Scientist: The target is SdhE, an FAD assembly factor from Ketobacter alkanivorans, and the binder is an antibody Fv, numbered sequentially along each chain.

The target sequence is: MSNQNLSQEEHVRRLRWQCRRGIKEVEVLLLPFFEERYPELSADDKLLFEKLLDQHDVEMFEWFTHRSRPEQPDLAHIVAMVLNRVGT

The starting design is: VH: EVQLVESGPSLVKPSQTLSLTCSVTGDSVKYVIWNWIRKFPGNKLEFMGYIMSRGSLFYKPSLKSRISITRDTSKNQYFLQLNSVTAEDTATYYCARIEFGRGNRGILSEYWGQGTSVTVSS VL: DIQMTQTTSSLSASLGDGITISCRASQDVDDKLNWYQQKPDGTVKLLIYYASNLASGVPSRFSGSGSGTDYSLTISNLEQEDIATYFCQQRDSTPYTFGGGTKLEIK

Predicted structure:
């Protein structure tokens, strides 16, 4: 297996691990989106998803439950994509 | 330093409403969950529900018809109301603050109050 | 609701000893298991989160292990300050649930 393939597999495993969250309601949106949609995202949207994974659980809970919205437009974009996987 | 103190009546009559206050001193961190927990005689702990800083709520389903958790952010206080109490609600009541970290599934801090003992008796 | 079982309700041990406290869940909780210490004065402190991560400010003589349905808290080099009741809690599925507690005494 090439070094490039191994590095990509390690990156995917790290991201999958980062989808596990302290608030179950956040995790149940992130992990299925990662498994089902992330592989087909554009390179730019993949970077936005990785930026989303670096946010606080409490903030994402409030975004995903429509109690607030992200101030940064790029975060608002990827949050909308995560929510649109299930129509919420 | 963060300190949580529960306060309220130590004796409540059956069918009345139990009202408790959690007073918080120290910092006011935005990315936290405020929990209410009670400990029954015999050492059984029960999670009752939480409120987040912007008002998002969860109530344990078995309590949902009787419980209310609210906040007054200007006073840094969090409130529990439990309606229609019975002797089975006799317990020590705690509030707790859980702060979550960025990125990884980490808990940065968790602070509990000392607890306040409540007896429901006629 | 997920039941959490701590079959040992009390333990007695000597200073300097090691002990292990067990916790079993009625279903897999995906390592979302916390350990708490309640001192006799009523003070409660998080020791371990996510099965094995040491909480901030907790001495390294405390450790957690396990997966799936079976979890353990180990305390090595017991000190007088370790006199307390220890509780596990699952945070995988609401409502979050606690074990019945294990009281530790130092003889």
């Amino acid at each position: 297996m090439s070094n490039q393939n191994l590095s990509q597999e390690e990156h995917v495993r790290r991201l999958r691990w980062q989808c596990r969250r302290g608030i179950k309601e956040v995790e149940v949106l992130l992990l299925p989106f990662f498994e089902e949609r992330y592989p087909e995202l554009s390179a730019d949207d993949k970077l936005l998803f990785e930026k989303l994974l670096d946010q606080h659980d409490v903030e994402m809970f409030e975004w995903f439950t429509h109690r607030s919205r992200p101030e940064q437009p790029d975060l608002a974009h990827i949050v909308a994509m995560v929510l649109n996987r299930v129509g919420t | 330093e963060v300190q949580l103190v529960e306060s309220g009546p130590s004796l409540v009559k059956p069918s009345q409403t139990l009202s408790l206050t959690c007073s918080v001193t120290g910092d006011s961190v935005k990315y936290v969950i405020w929990n209410w927990i009670r400990k029954f005689p015999g050492n059984k702990l029960e999670f009752m529900g939480y409120i987040m800083s912007r008002g998002s709520l969860f109530y344990k389903p078995s309590l949902k018809s009787r419980i209310s958790i609210t906040r007054d952010t200007s006073k840094n206080q969090y409130f529990l109301q439990l309606n229609s109490v019975t002797a089975e609600d006799t317990a020590t009541y705690y509030c707790a603050r859980i702060e979550f970290g960025r990125g990884n599934r980490g808990i940065l801090s968790e602070y509990w109050g000392q607890g306040t003992s409540v007896t429901v008796s006629s | 609701d997920i039941q959490m079982t701590q079959t040992t309700s009390s333990l007695s041990a000597s200073l300097g000893d090691g002990i292990t406290i067990s916790c079993r869940a009625s279903q897999d909780v995906d390592d979302k298991l916390n350990w708490y210490q309640q001192k006799p004065d009523g003070t409660v402190k998080l020791l371990i989160y996510y099965a094995s991560n040491l909480a901030s400010g907790v001495p390294s003589r405390f450790s957690g292990s396990g997966s799936g349905t079976d979890y353990s808290l180990t305390i090595s080099n017991l000190e007088q300050e370790d006199i307390a009741t220890y509780f596990c809690q699952q945070r995988d599925s609401t409502p979050y649930t606690f074990g019945g507690g294990t009281k530790l005494e130092i003889k």

What is the site like?

Colleague: One stretch of the target runs from helical Trp17 and Gln18, through a loop of Arg20, Arg21, Gly22 and Ile23, to helical Lys24 and Glu27. Another, between Leu53 and Ser68, mixes acidic Asp54, Asp57, Glu59 and Glu62 with hydrophobic Val58 and Phe61. All structures and binding outcomes here are computed, not measured.

Scientist: The first step changes light-chain lysine 32 to arginine, in CDR-L1. How does it fare?

Colleague: It comes out far ahead in the prediction and becomes the incumbent, the design that further edits build on. Lysine forms a salt bridge with target Glu27. Arginine keeps it, rests against target Lys24, and hydrogen-bonds to the backbone of target Arg21 and Gly22. Its broad guanidinium group probably helps by engaging the acid and the loop together, though contacts also shift elsewhere.

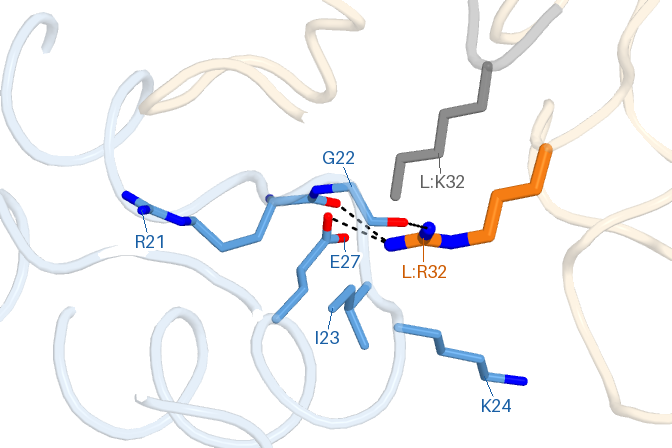
Light-chain lysine 32 (gray) to arginine (orange), with target Arg21, Gly22, Lys24 and Glu27 in blue. Each close-up shows one of several predicted models, with close polar atoms joined by dashes; the text goes by what most predictions agree on, which may be fewer bonds.

Scientist: What about heavy-chain leucine 57 to serine, in CDR-H2?

Colleague: That ranks far worse, so leucine stays. Either residue only grazes target Arg67, so direct contacts explain little. Elsewhere, heavy-chain Ser56 settles against that arginine, while light-chain Arg32 loses its bond to target Gly22 and comes near the like charge of target Arg20. Leucine may help hold the binder in position.

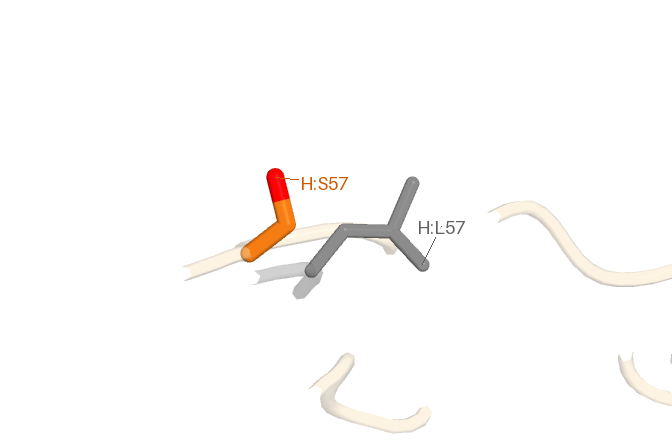
Heavy-chain leucine 57 to serine, with no target residue near enough to draw.

Scientist: And heavy-chain arginine 102 to lysine, in CDR-H3?

Colleague: Lysine is superior by the score and joins the incumbent. Both residues lie against target His56 and hydrogen-bond to the backbone of target Asp54. Lysine gives up a hydrogen bond to His56, but adds packing and a salt bridge with Asp54, and its own backbone bonds to target Arg21. The compact amine seems to fit beside this acid better than guanidinium does.

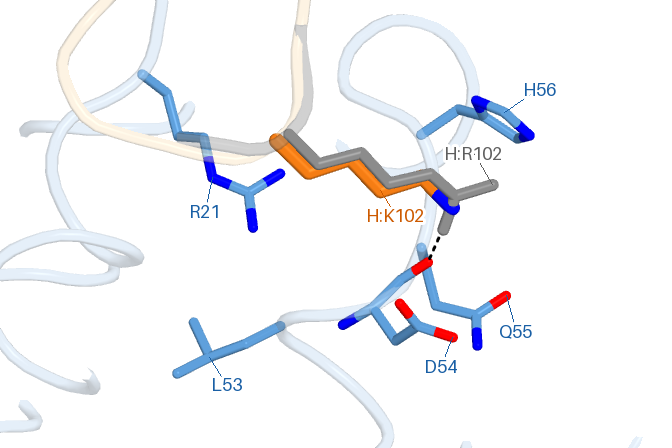
Heavy-chain arginine 102 to lysine, with target Arg21, Asp54 and His56.

Scientist: Suppose the next step takes light-chain arginine 32 to serine.

Colleague: The design falls far behind in the prediction, and arginine is kept. Serine just brushes target Lys24, losing the salt bridge to target Glu27 and the bonds to the backbone of target Arg21 and Gly22. Heavy-chain CDR-H2 contacts rearrange too. A short, neutral side chain apparently lacks the reach and charge this position needs.

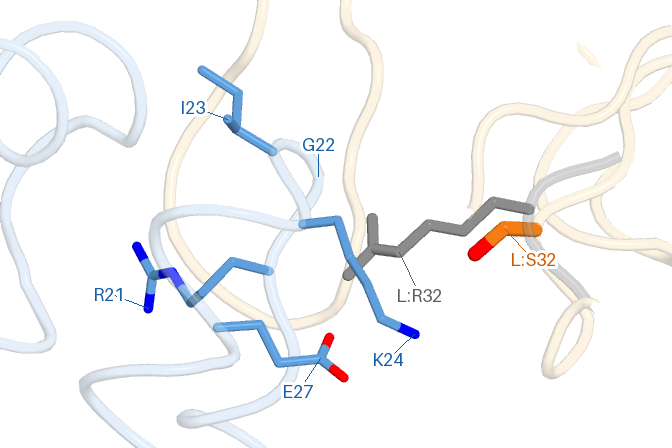
Light-chain arginine 32 to serine, beside target Arg21, Gly22, Lys24 and Glu27.

Scientist: How does heavy-chain arginine 105 to tyrosine do, in CDR-H3?

Colleague: By the score it is far inferior, so the incumbent stands. Arginine lies along target Arg20 and Arg21, shares a backbone hydrogen bond with Arg20, and pairs with target Glu27. Tyrosine removes the like charge near Arg20 and still touches and hydrogen-bonds to it, but the backbone pairing, Arg21 packing and salt bridge all go. Heavy-chain Tyr31, Ile33 and Arg54 lose contacts as well. Those losses likely outweigh any relief from repulsion.

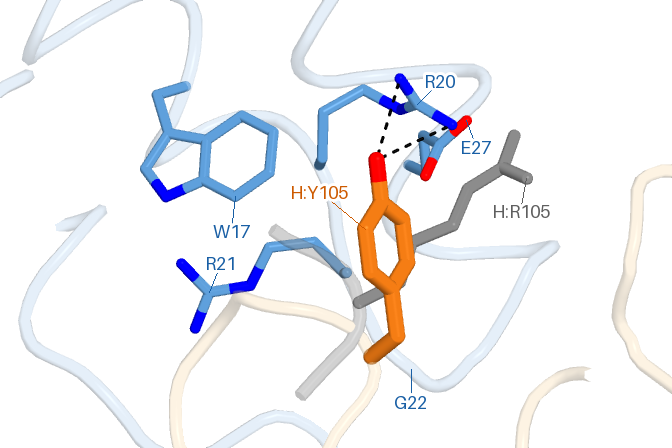
Heavy-chain arginine 105 to tyrosine, with target Arg20, Arg21 and Glu27.

Scientist: What happens with light-chain aspartate 30 to serine, in CDR-L1?

Colleague: It ranks far worse and is dropped. Aspartate sits near target Glu27, another acid, whereas serine has no lasting target contact. Removing that repulsion looks helpful, yet heavy-chain Asn104 loses its backbone hydrogen bonds with target Trp17 and Arg20. The aspartate may support the placement of CDR-H3 indirectly.

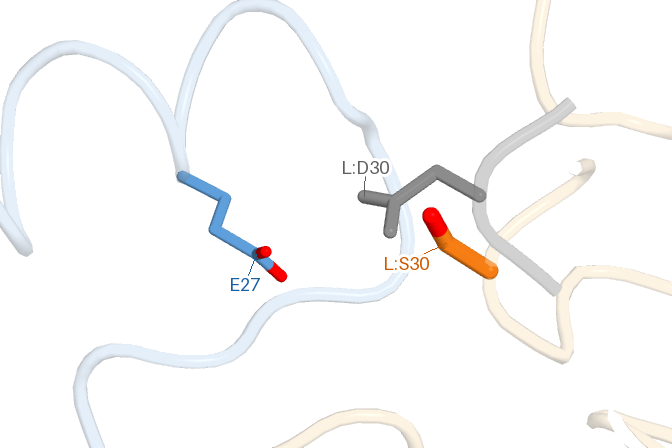
Light-chain aspartate 30 to serine, near target Glu27.

Scientist: And heavy-chain phenylalanine 100 to tyrosine, in CDR-H3?

Colleague: The two come out about level, and phenylalanine remains. Either ring rests on target Gly22 and Ile23, which suggests that the ring does the work and the hydroxyl adds little. Heavy-chain Asn104 gains a hydrogen bond to target Arg20, without evident benefit.

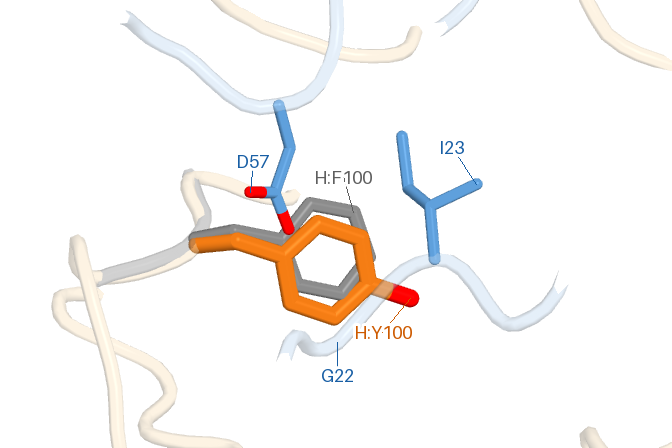
Heavy-chain phenylalanine 100 to tyrosine, with target Gly22, Ile23 and Asp57.

Scientist: What does heavy-chain arginine 54 to threonine do, in CDR-H2?

Colleague: It ranks about the same, leaving the incumbent unchanged. Arginine forms salt bridges with target Glu59 and Glu62 and leans on the latter. Threonine instead hydrogen-bonds to Glu62 and fits against both it and target Val58. Light-chain Arg32 also loses its bond to the backbone of target Arg21. Close packing with a hydroxyl appears able to stand in for charge pairing here.

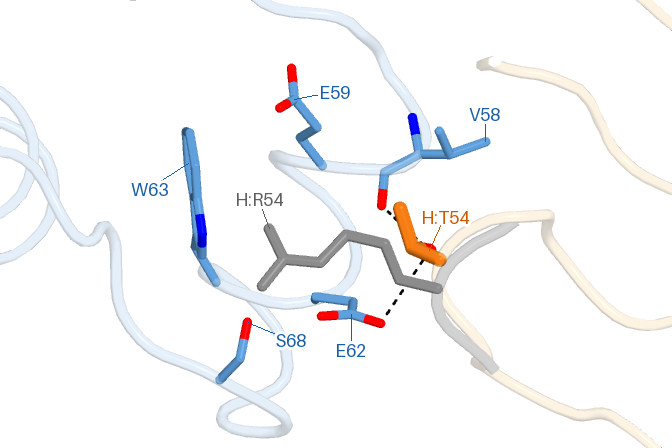
Heavy-chain arginine 54 to threonine, with target Val58, Glu59 and Glu62.

Scientist: Next is heavy-chain asparagine 104 to glycine, in CDR-H3.

Colleague: Glycine comes out ahead in the prediction and is carried forward. Both residues make backbone-to-backbone hydrogen bonds with target Trp17 and Arg20, so these need no side chain. The new contact is elsewhere, between heavy-chain Phe100 and target Asp57. Glycine allows backbone angles that strain other residues, and may let the loop settle more comfortably.

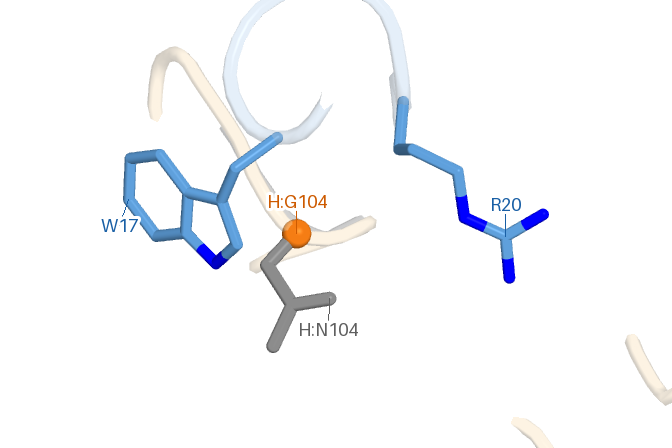
Heavy-chain asparagine 104 to glycine, beside target Trp17 and Arg20.

Scientist: And at the same position, heavy-chain glycine 104 to serine?

Colleague: Serine is inferior by the score, so glycine stays. The backbone bonds to target Trp17 and Arg20 persist, and the contacts do not account for the difference. With both serine and asparagine behind glycine, a preference rooted in loop shape is plausible.

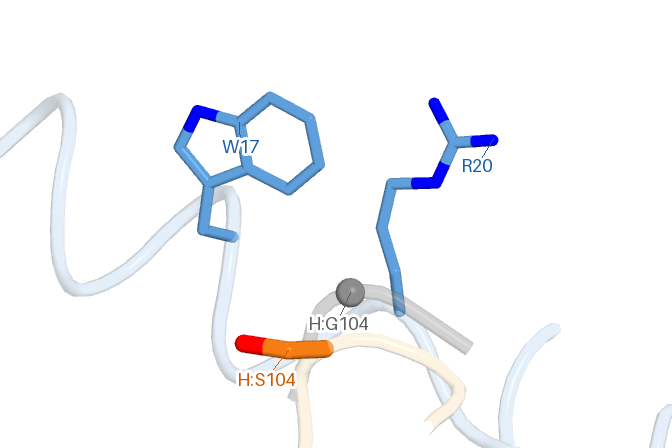
Heavy-chain glycine 104 to serine, beside target Trp17 and Arg20.

Scientist: How about heavy-chain valine 32 to phenylalanine, in CDR-H1?

Colleague: This step lands far behind the incumbent and is discarded. Valine only skims target Val58, and phenylalanine makes no consistent target contact. Heavy-chain Ser56 shifts its packing from target Phe61 to Glu62. The bulky ring may disturb the binder's own loops.

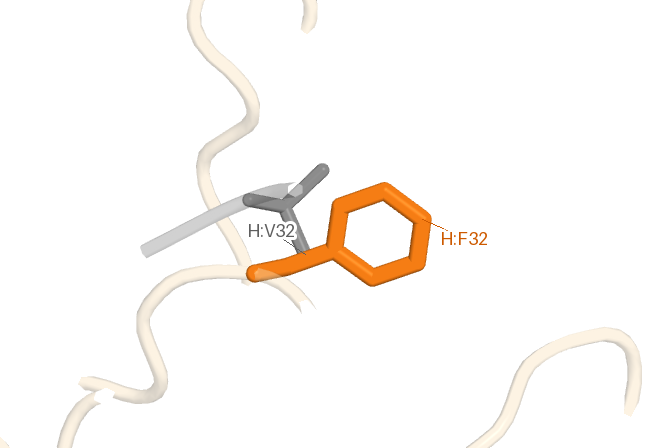
Heavy-chain valine 32 to phenylalanine, with no target residue within drawing range.

Scientist: And light-chain serine 93 to alanine, in CDR-L3?

Colleague: The score is essentially unchanged, and serine is retained. It has a marginal contact with target Lys24, which alanine lacks. The hydroxyl seems to contribute little to predicted binding.

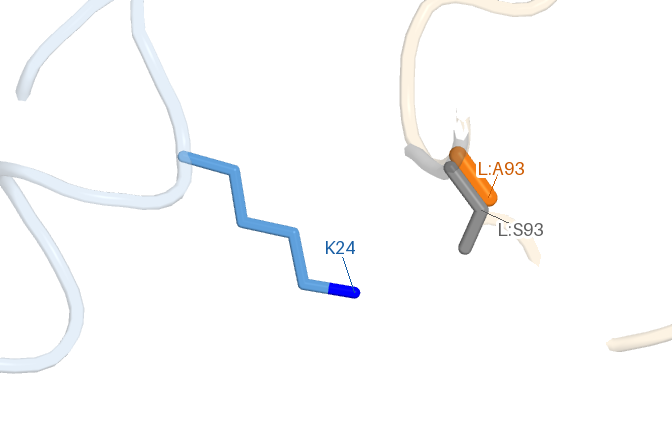
Light-chain serine 93 to alanine, near target Lys24.

Scientist: What of heavy-chain valine 32 to isoleucine?

Colleague: It ranks far worse, so valine stays. Both make only glancing contact with target Val58, leaving the result unexplained by the interface. Since isoleucine and phenylalanine are both larger than valine, space within the binder may be tight even for an extra methylene group.

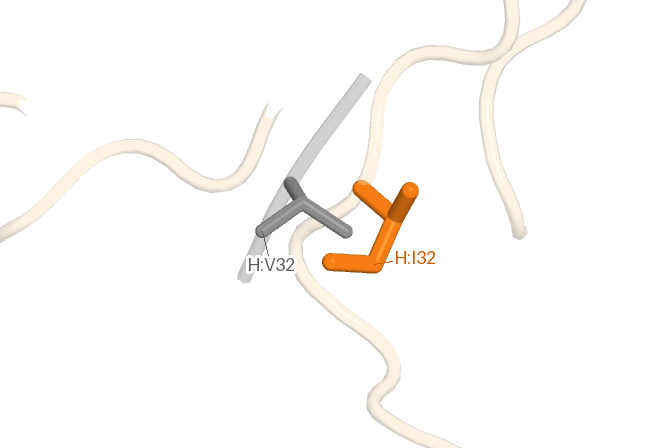
Heavy-chain valine 32 to isoleucine, with no target residue close enough to show.

Scientist: Back in CDR-H3, how does heavy-chain glycine 103 to tyrosine fare?

Colleague: Tyrosine comes out behind in the prediction and is not kept. Glycine lightly touches target Trp17, Gln18, Arg20 and Arg21. Tyrosine presses against target Trp17, Gln18 and Asp54 and hydrogen-bonds to that aspartate, but heavy-chain Phe100 loses its packing with target Asp57. The added contacts may come at the expense of the loop's preferred shape.

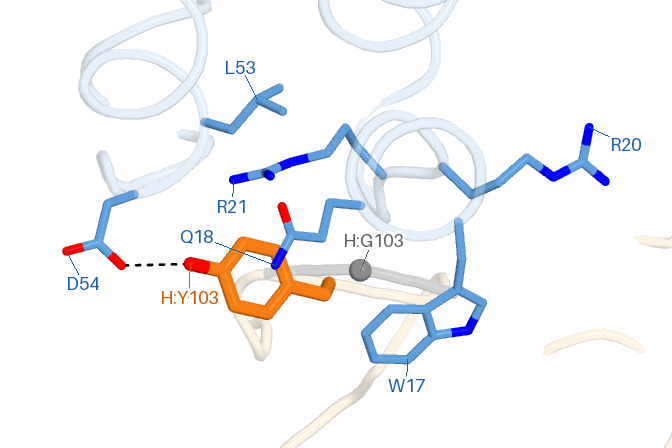
Heavy-chain glycine 103 to tyrosine, with target Trp17, Gln18, Arg20, Arg21 and Asp54.

Scientist: And heavy-chain glycine 103 to asparagine?

Colleague: That is inferior by the score, and the incumbent holds. Asparagine turns light contact into packing with target Trp17 and Gln18, with no evident loss elsewhere, so the contacts give no explanation. As two quite different side chains both trail glycine, backbone freedom may matter more here than filling space.

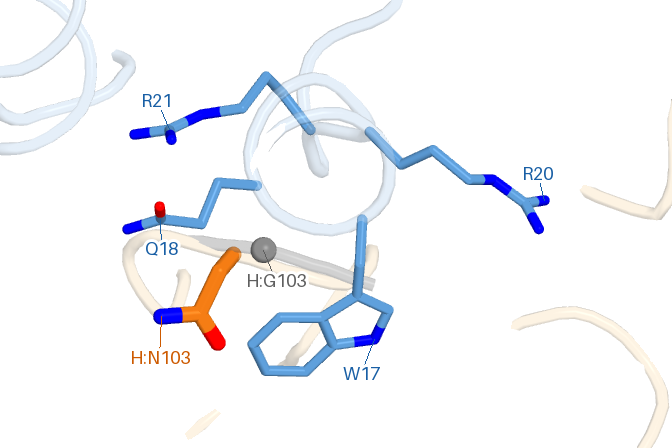
Heavy-chain glycine 103 to asparagine, with target Trp17, Gln18, Arg20 and Arg21.

Scientist: Which design is best overall?

Colleague: The one combining light-chain lysine 32 to arginine, heavy-chain arginine 102 to lysine and heavy-chain asparagine 104 to glycine. It ranks far better than the start, and its interface is predicted with confidence.

Its sequence is: VH: EVQLVESGPSLVKPSQTLSLTCSVTGDSVKYVIWNWIRKFPGNKLEFMGYIMSRGSLFYKPSLKSRISITRDTSKNQYFLQLNSVTAEDTATYYCARIEFGKGGRGILSEYWGQGTSVTVSS VL: DIQMTQTTSSLSASLGDGITISCRASQDVDDRLNWYQQKPDGTVKLLIYYASNLASGVPSRFSGSGSGTDYSLTISNLEQEDIATYFCQQRDSTPYTFGGGTKLEIK

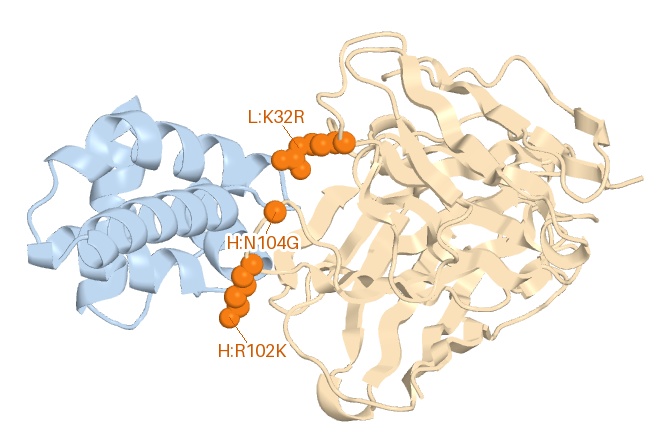
The whole final complex, with the target pale blue, the binder pale orange and the side chains that differ from the start as orange spheres.

Scientist: So what does this target want from a binder?

Colleague: Around the target's Arg20 to Glu27 stretch, the predictions favor long, positive side chains. Light-chain Arg32 and heavy-chain Arg105 both pair with target Glu27 while holding the neighboring loop. Light-chain Asp92 pairs with target Lys24, light-chain Tyr50 bonds to the backbone of target Gly22, and an aromatic ring at heavy-chain 100 covers target Gly22 and Ile23.

In the middle of CDR-H3, they favor lysine at heavy-chain 102, against target Asp54 and His56, followed by glycines at 103 and 104, the latter bonding through its backbone to target Trp17 and Arg20. Heavy-chain Tyr31, Ile33 and Met52 surround target Val58, with Met52 and Ser56 meeting target Phe61. Either arginine or threonine at heavy-chain 54 suits target Glu62.

The predictions argue against adding side chains to those glycines, enlarging heavy-chain Val32, or shrinking heavy-chain Leu57 or light-chain Arg32 to serine. They also favor keeping light-chain Asp30 and heavy-chain Arg105 despite the like charges nearby, since the replacements tried cost contacts elsewhere and rank far worse.